Changing a nanobody's side chains against a Streptomyces recombinase

The target is a recombinase family protein from Streptomyces: MRQSTARRTQSWMDRERADHARLYPHEVRIEVDPYGPLGAARRENLDRVVAQVRARGRNPRVCLYAPSFDGQVPRASLESAANYAERQSWQVGPQQFYTDPSGATAPQDRPGWSLVRQQVRAGFADGVVVITADVVSRQAAQYREELDWFEEHHGFIALVVSEPVTGLA

The starting binder is a nanobody: EVQLVESGGGLVQPGRSLTLSCAASGFSVLIWTMGWYRQAPGKQRELVAAIDGDDKTYADSVKGRFTISRDNAKNSIYLQMNSLRPEDTALYYCARKNISNPGGGPNVWGQGTQVTVSS

Folding the sequences together gives this model.
């Protein structure tokens, strides 16, 4: 809660819990889980890659990725992803952040996301940090394709906010 | 490792100029709010200048005399200090803070560089 009238950009999760979203944890609803078991698969692969990297005597290196709006560098989202990586003791290089215009473009058609994949494929990054799964794709099939691609190339996708357990179709 | 290293301090006469430099490693100076703070003997550390994206903020006592800037390619920030006065004498620190937590203070500090303005 807050008493200040200042802008509350980081409080979007707090607002959802305080005003609206936190009211739903106890209600039984008929919902479709848009990601199904993909969250568990993502976490299992993340743990596997992190363990492998640490077994080689180093901490994971990651890229940051966020959608841009109005052609502006999405500094708040990138900062949040960077804070997440720092809490994990993961390394982020000063130039290892990528963006694409927000929109409905499939991940494979995004230049910024292609650069992320290039860093992982070349071994310069062990993974990428994004805020939510829908940053990768709101479509479960596309999200699954990206998770499979990252697993095949020994990289992970990390989310600052985990996949919703009870999502909507 | 996240680190800030200041340089450029020294002893100068009143009215002269100095440029302070702060090199960052382990993070991008573009993404975060960066600032210069100073602490004179016996006083609390105070904000001198901050840069947040393209927005620059200055303490009233230094407006028109000091300029903060950022060089993204060198991952560094600078403080150009003109028309220096004896009251500008202080240990100057580079600092990083979150833009997403405007009420919070800096979370990374450099070691400081001494500026002494004296005849």
């Amino acid at each position: 809660m807050r008493q200040s009238t200042a802008r509350r950009t980081q409080s979007w999760m707090d607002r959802e819990r305080a005003d609206h979203a936190r009211l739903y944890p106890h209600e039984v609803r008929i919902e479709v889980d848009p990601y199904g078991p993909l969250g568990a698969a993502r976490r299992e692969n993340l743990d596997r890659v992190v363990a492998q990297v640490r077994a080689r005597g180093r901490n994971p290196r990651v890229c940051l990725y966020a959608p841009s709006f109005d052609g502006q560098v999405p500094r708040a989202s990138l900062e949040s992803a960077a804070n997440y990586a720092e809490r994990q003791s993961w390394q982020v290089g000063p130039q290892q952040f990528y963006t694409d215009p927000s929109g409905a473009t499939a991940p494979q058609d995004r230049p910024g996301w292609s650069l992320v994949r290039q860093q992982v494929r070349a071994g310069f990054a062990d993974g990428v940090v994004v805020i939510t799964a829908d940053v990768v794709s709101r479509q479960a099939a596309q999200y699954r394709e990206e998770l499979d691609w990252f697993e095949e190339h020994h990289g992970f996708i990390a989310l600052v906010v985990s996949e919703p357990v009870t999502g909507l179709a | 490792e996240v680190q800030l290293v200041e340089s450029g301090g020294g002893l100068v006469q009143p009215g002269r100029s100095l440029t302070l430099s702060c090199a960052a490693s382990g993070f991008s100076v573009l993404i975060w709010t960066m600032g210069w703070y100073r602490q004179a003997p016996g006083k609390q550390r105070e904000l001198v200048a901050a840069i947040d994206g393209d927005d620059k903020t200055y303490a009233d006592s230094v407006k028109g005399r000091f300029t903060i800037s950022r060089d993204n390619a060198k991952n560094s920030i600078y403080l150009q200090m003109n028309s220096l006065r004896p009251e500008d004498t202080a240990l100057y620190y580079c600092a990083r803070k979150n833009i997403s937590n405007p009420g919070g203070g800096p979370n990374v500090w450099g070691q400081g560089t001494q500026v002494t303005v004296s005849s």

Residues are numbered sequentially along each chain, not by an antibody scheme. All structures and outcomes here are computed, not measured, and real binding may differ.

The site centres on a target helix carrying charged Arg75, Glu79 and Glu86, polar Asn83, and nonpolar Ala76, Leu78 and Ala82, with Pro94 and Phe97 nearby. The binder's CDR1 loop lies against the helix and these two neighbours, CDR2 reaches Arg75, and CDR3 runs along the helix's polar side chains. The starting nanobody is the first working design.

The first variant puts lysine in place of Trp32 in CDR1 and tyrosine in place of Asp52 in CDR2. Trp32 rests against target Glu79, Ala82 and Asn83 and has a backbone hydrogen bond to Arg75, with which Asp52 forms a salt bridge. With the working design as the baseline, the pair sharply lowers predicted affinity. No reliable binding position emerges, perhaps because an aromatic surface and a charge pair disappear together.

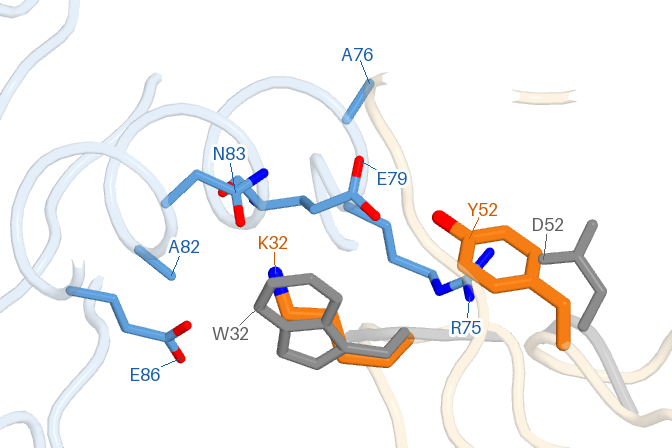
Lysine for Trp32 and tyrosine for Asp52 are laid onto the earlier pose, with old side chains gray, new ones orange, and target residues, including Arg75, Glu79 and Ala82, blue. Each close-up shows one of several predicted models, with close polar atoms joined by dashes; the text follows the consensus of the predictions, so the two can differ.

Next come lysine in place of Asp52 and arginine in place of Gly53, which only grazes Asp52's partner, target Arg75. When these changes are applied, contact with the target should weaken greatly. The binder's placement becomes uncertain, plausibly because two positive side chains now face a positive one.

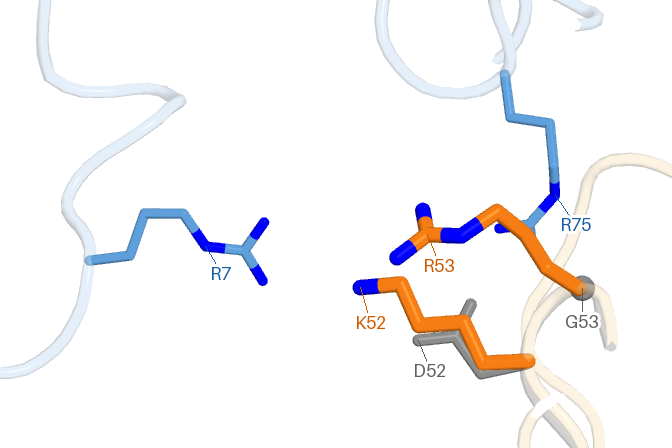
Lysine for Asp52 and arginine for Gly53 are overlaid on the earlier pose beside target Arg7 and Arg75.

Another variant has glutamate in place of Leu30, a CDR1 residue with a backbone hydrogen bond to target Arg75, and tyrosine in place of Gly53. In a word, the prediction is worse, and by far. No dependable complex forms. Charge at position 30 or bulk at position 53 could be responsible.

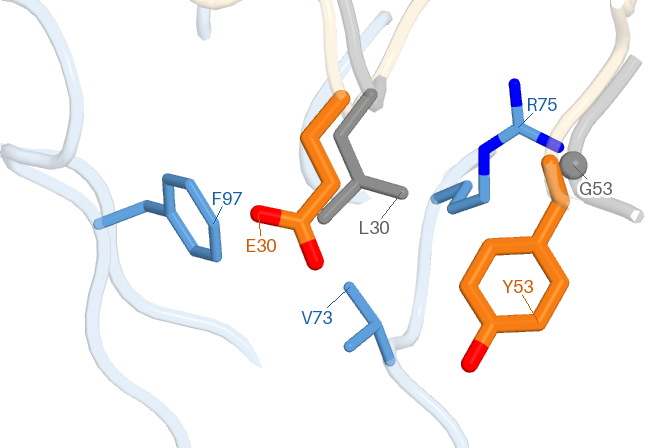
Glutamate for Leu30 and tyrosine for Gly53 appear with target Val73, Arg75 and Phe97.

Phenylalanine in place of Trp32 comes with asparagine in place of Ile99 in CDR3. The isoleucine touches target Arg75 and Ala76 and makes a backbone hydrogen bond to Glu79. When the pair is introduced, the modelled complex is tighter, and this becomes the working design. Phe32 still lies against target Glu79 and Ala82, and Asn99 keeps the backbone bond. Several contacts vanish, including binder Asn98's packing against Glu79, so the contacts do not explain the gain.

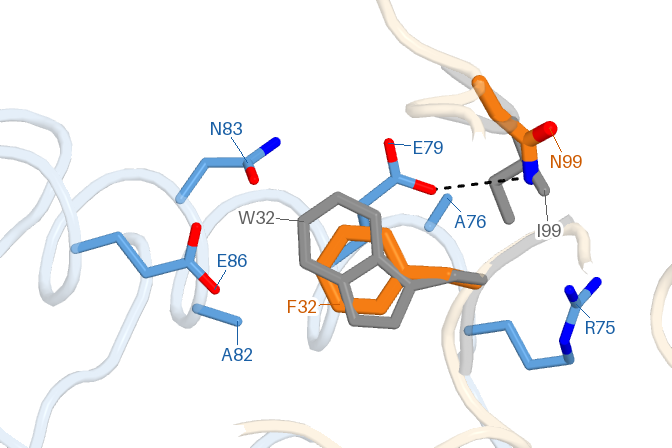
Phenylalanine for Trp32 and asparagine for Ile99 are shown with target Arg75, Ala76, Glu79 and Ala82.

Now glutamine goes in place of Leu30, which here leans on target Val73 and Phe97, and threonine in place of Phe32, which covers Glu79 and Ala82. Where these changes are made, predicted affinity falls steeply. The binder finds no convincing position, which suggests that at least one of these residues needs its nonpolar bulk.

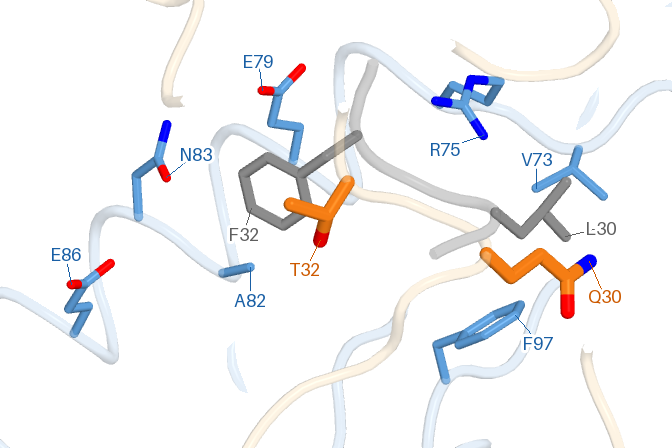
Glutamine for Leu30 and threonine for Phe32 appear with target Val73, Glu79, Ala82 and Phe97.

In CDR3, the next variant has glutamine in place of Asn98, which hydrogen-bonds to target Asn83, and aspartate in place of Asn107, which has no lasting target contact. Against the working design, this raises predicted affinity, and both changes are carried forward. Gln98 keeps the bond, Asp107 stays out of steady contact, and binder Asn99 now nestles against target Glu79. The loop may settle differently, but neither change can be credited alone.

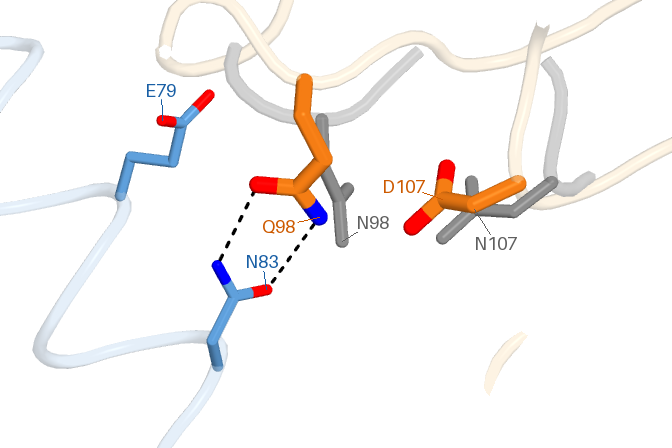
Glutamine for Asn98 and aspartate for Asn107 are drawn with target Glu79 and Asn83.

In CDR1, tryptophan goes in place of Phe27 and leucine in place of Ile31. Phe27 skims target Glu86, Val92 and Pro94, while Ile31 fits against Leu78, Glu79 and Phe97 with a backbone bond to Arg75. With both applied, binding is expected to weaken greatly. No clear arrangement is found. Leucine's different branching may fit poorly, or the larger ring may disturb the loop.

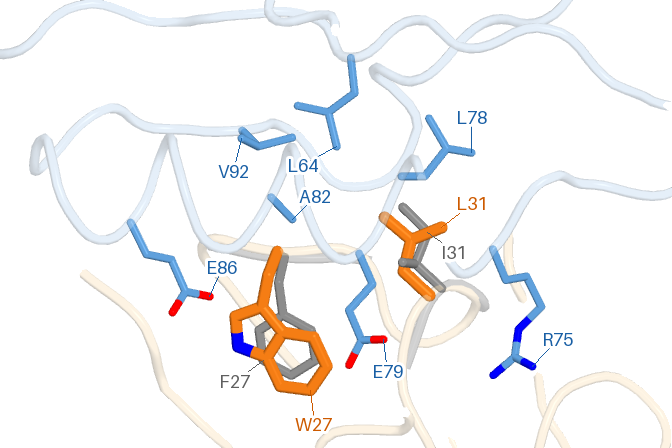
Leucine for Ile31 and tryptophan for Phe27 appear with target Leu78, Glu79, Glu86 and Val92.

The following variant carries asparagine in place of Lys97, a CDR3 residue that brushes target Glu79, and histidine in place of Gln98, the partner of target Asn83. The computed verdict, in short, is much worse. The complex is left uncertain, possibly because a rigid ring cannot reproduce the amide's hydrogen bond.

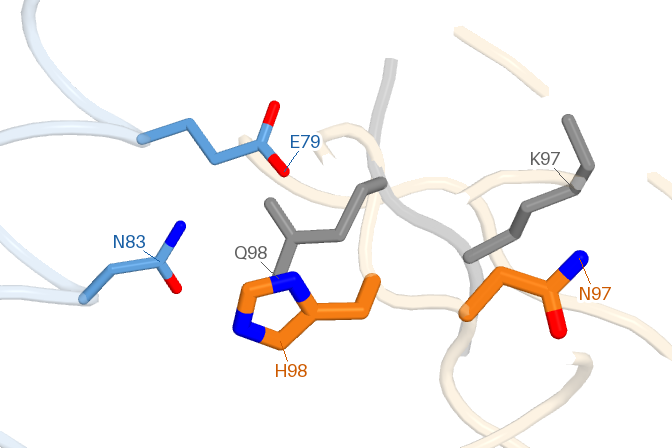
Histidine for Gln98 and asparagine for Lys97 are shown with target Glu79 and Asn83.

Lysine then goes in place of both Gln98 and Ser100. The serine holds target Glu79 through backbone and side-chain hydrogen bonds. When the lysines are introduced, the predicted complex is weaker. Lys98 touches target Asn83 without a hydrogen bond, and Lys100 makes no stable contact. Positive charge near a glutamate apparently does not make up for well-placed bonds.

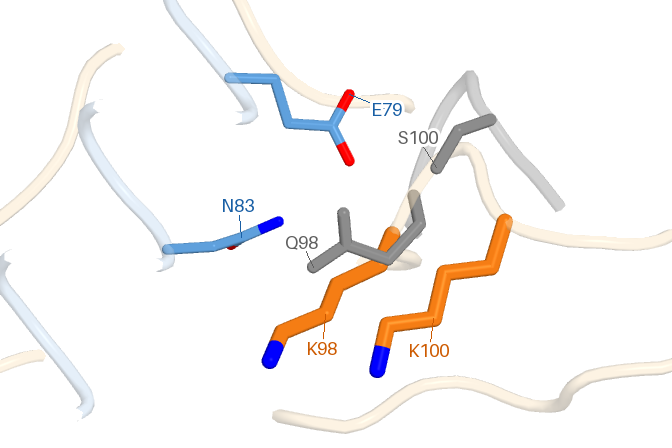
Lysines replacing Gln98 and Ser100 appear with target Glu79 and Asn83.

Tyrosine in place of Leu30 is paired with phenylalanine in place of Ile31. Both old residues touch target Phe97 and make backbone bonds to Arg75. Where these changes are made, computed affinity drops a long way. The binder cannot be placed with confidence, perhaps because the rings crowd a surface that suits smaller aliphatic side chains.

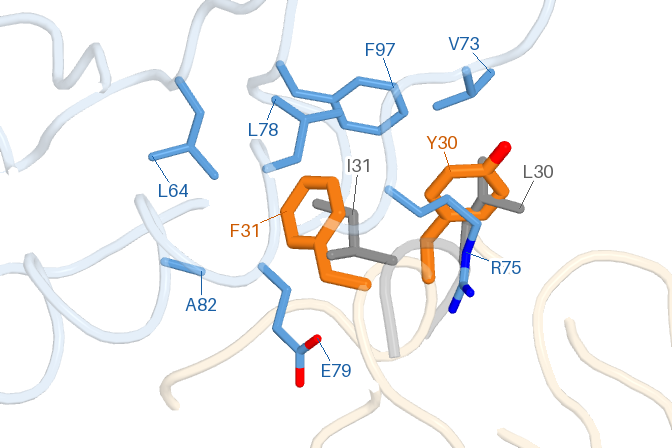
Phenylalanine for Ile31 and tyrosine for Leu30 are drawn with target Val73, Arg75, Leu78 and Phe97.

Next, valine goes in place of Ile31, beside target Leu78 and Phe97, and aspartate in place of Asn99, which now hydrogen-bonds to target Arg75 and Glu79. Relative to the working design, this greatly lowers predicted affinity. No trustworthy pose results. Valine may leave a gap, and aspartate may repel Glu79.

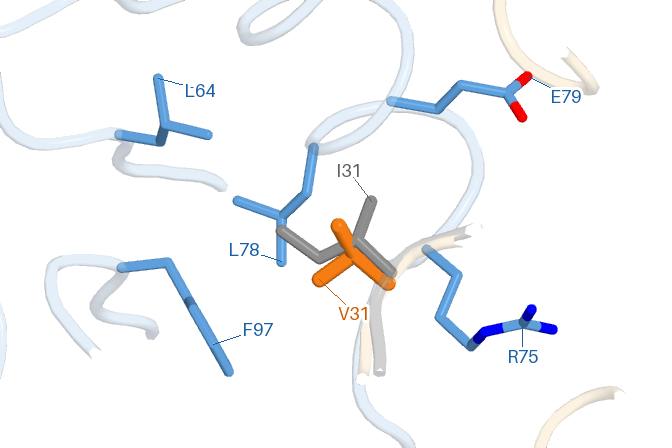
Valine for Ile31 is laid onto the earlier pose among target Leu64, Leu78, Glu79 and Phe97.

Another variant puts phenylalanine in place of Lys97, at the edge of target Glu79, and leucine in place of Gln98, bonded to target Asn83. When these are applied, contact with the target should weaken. Phe97 of the binder finds no steady partner, Leu98 only grazes Glu79 and Asn83, and binder Ser100 loses a hydrogen bond to Glu79. The missing polar bonds are a likely cause.

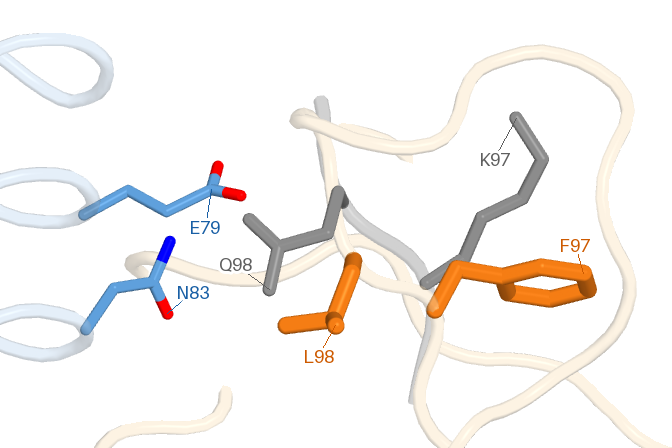
Leucine for Gln98 and phenylalanine for Lys97 appear with target Glu79 and Asn83.

At the same two positions, facing target Glu79 and Asn83, tyrosine goes in place of both Lys97 and Gln98. Summed up, the prediction is far worse. Tyr97 just brushes Glu79, and Tyr98 rests on Asn83 without the hydrogen bond. That loss may contribute, though it does not explain the size of the drop.

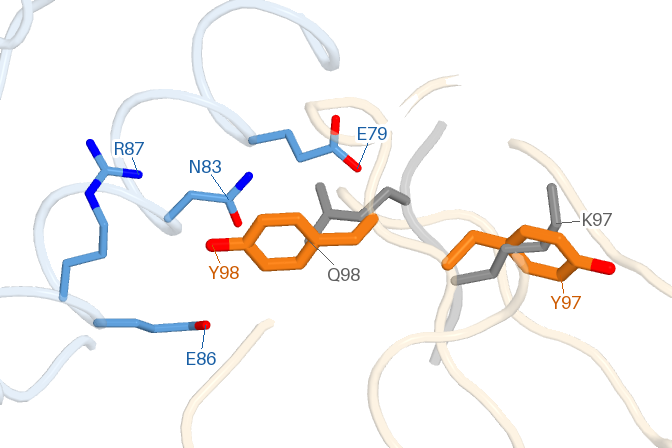
Tyrosines replacing Lys97 and Gln98 are shown with target Glu79, Asn83, Glu86 and Arg87.

Asparagine returns in place of Gln98, opposite target Asn83, alongside arginine in place of Asn99, which bonds to target Arg75 and Glu79. When both are introduced, the modelled complex is tighter, and it becomes the working design. Asn98 keeps the bond to Asn83. Arg99 lies along target Ala76 and Glu79, retains the backbone bond and adds a salt bridge to Glu79. That bridge plausibly outweighs the nearby positive charge of Arg75 and the loss of binder Ser100's bonds to Glu79, although the arginine is not tested alone.

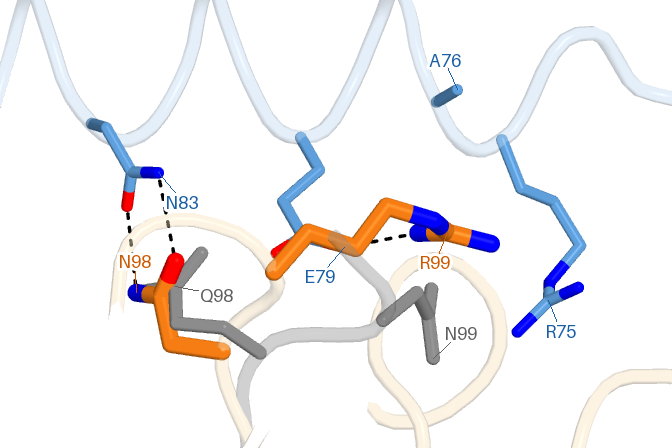
Arginine for Asn99 and asparagine for Gln98 appear with target Arg75, Ala76, Glu79 and Asn83.

Histidine next goes in place of both Arg96 and Arg99, which form salt bridges from CDR3 to target Glu86 and Glu79, respectively. Where these changes are made, predicted affinity falls sharply. No settled complex emerges. Histidine is shorter and mostly uncharged at neutral pH, so it probably sustains neither bridge.

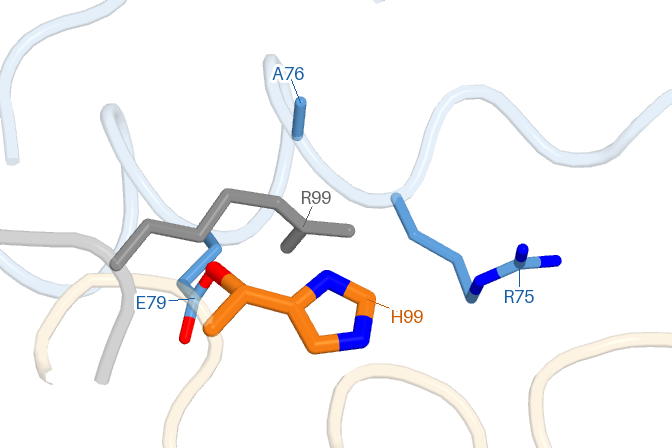
Histidine for Arg99 is drawn with target Arg75, Ala76 and Glu79.

Glutamate in place of Leu30, which rests on target Phe97, comes with aspartate in place of Ser100, now only lightly touching target Glu79 and Asn83. With the working design as the baseline, the pair greatly lowers predicted affinity. The binding position is unresolved. One acid would face a nonpolar ring and the other a glutamate, and either may be unfavorable.

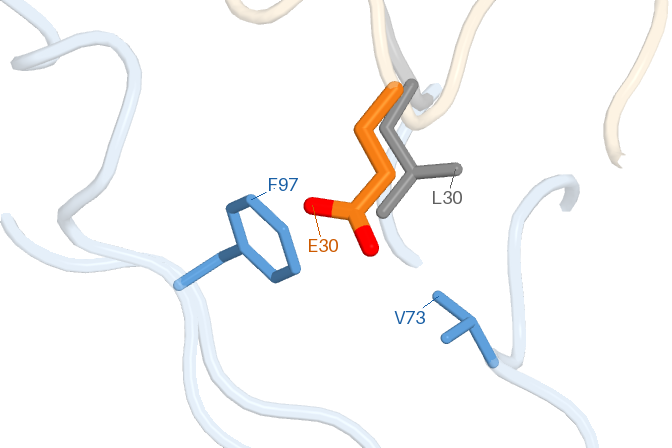
Glutamate for Leu30 is overlaid on the earlier pose beside target Val73 and Phe97.

The best design overall is the working design that carries Arg99: EVQLVESGGGLVQPGRSLTLSCAASGFSVLIFTMGWYRQAPGKQRELVAAIDGDDKTYADSVKGRFTISRDNAKNSIYLQMNSLRPEDTALYYCARKNRSNPGGGPDVWGQGTQVTVSS

It differs from the start by phenylalanine in place of Trp32, arginine in place of Ile99 and aspartate in place of Asn107. It is predicted to bind far better than the starting nanobody, and its interface is modelled with confidence.

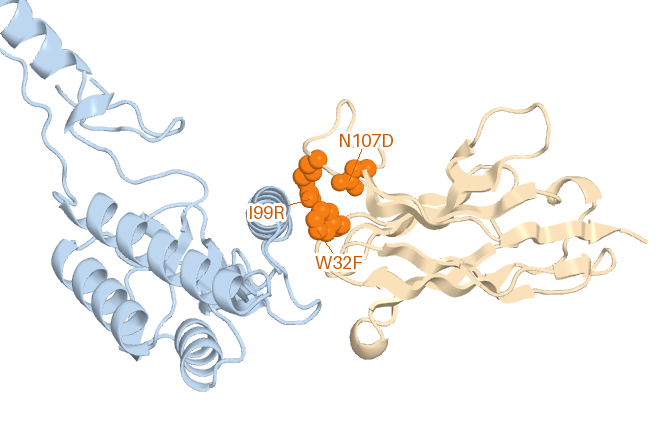
The whole final complex shows the target in pale blue and the binder in pale orange, with side chains that differ from the start as orange spheres.

Against this target, the predictions favor a nonpolar CDR1, with Leu30 and Ile31 on the patch around target Leu78 and Phe97, and Phe32 over Glu79 and Ala82. They favor complementary charges around it: binder Asp52 for target Arg75, Arg96 for Glu86, and Arg99 for Glu79. Binder position 98 does best with an amide, asparagine or glutamine, that hydrogen-bonds to target Asn83. Binder Ser28 and framework Asn75 add packing against target Pro94, as framework Val2 does against Glu86.

The predictions disfavor variants that make binder position 30 polar, reshape Ile31, remove the ring at 32, give up the amide at 98, or break the salt bridges. Because every change comes with a partner, these preferences are inferences from pairs, firmest where a pattern repeats, as at positions 30, 31 and 98.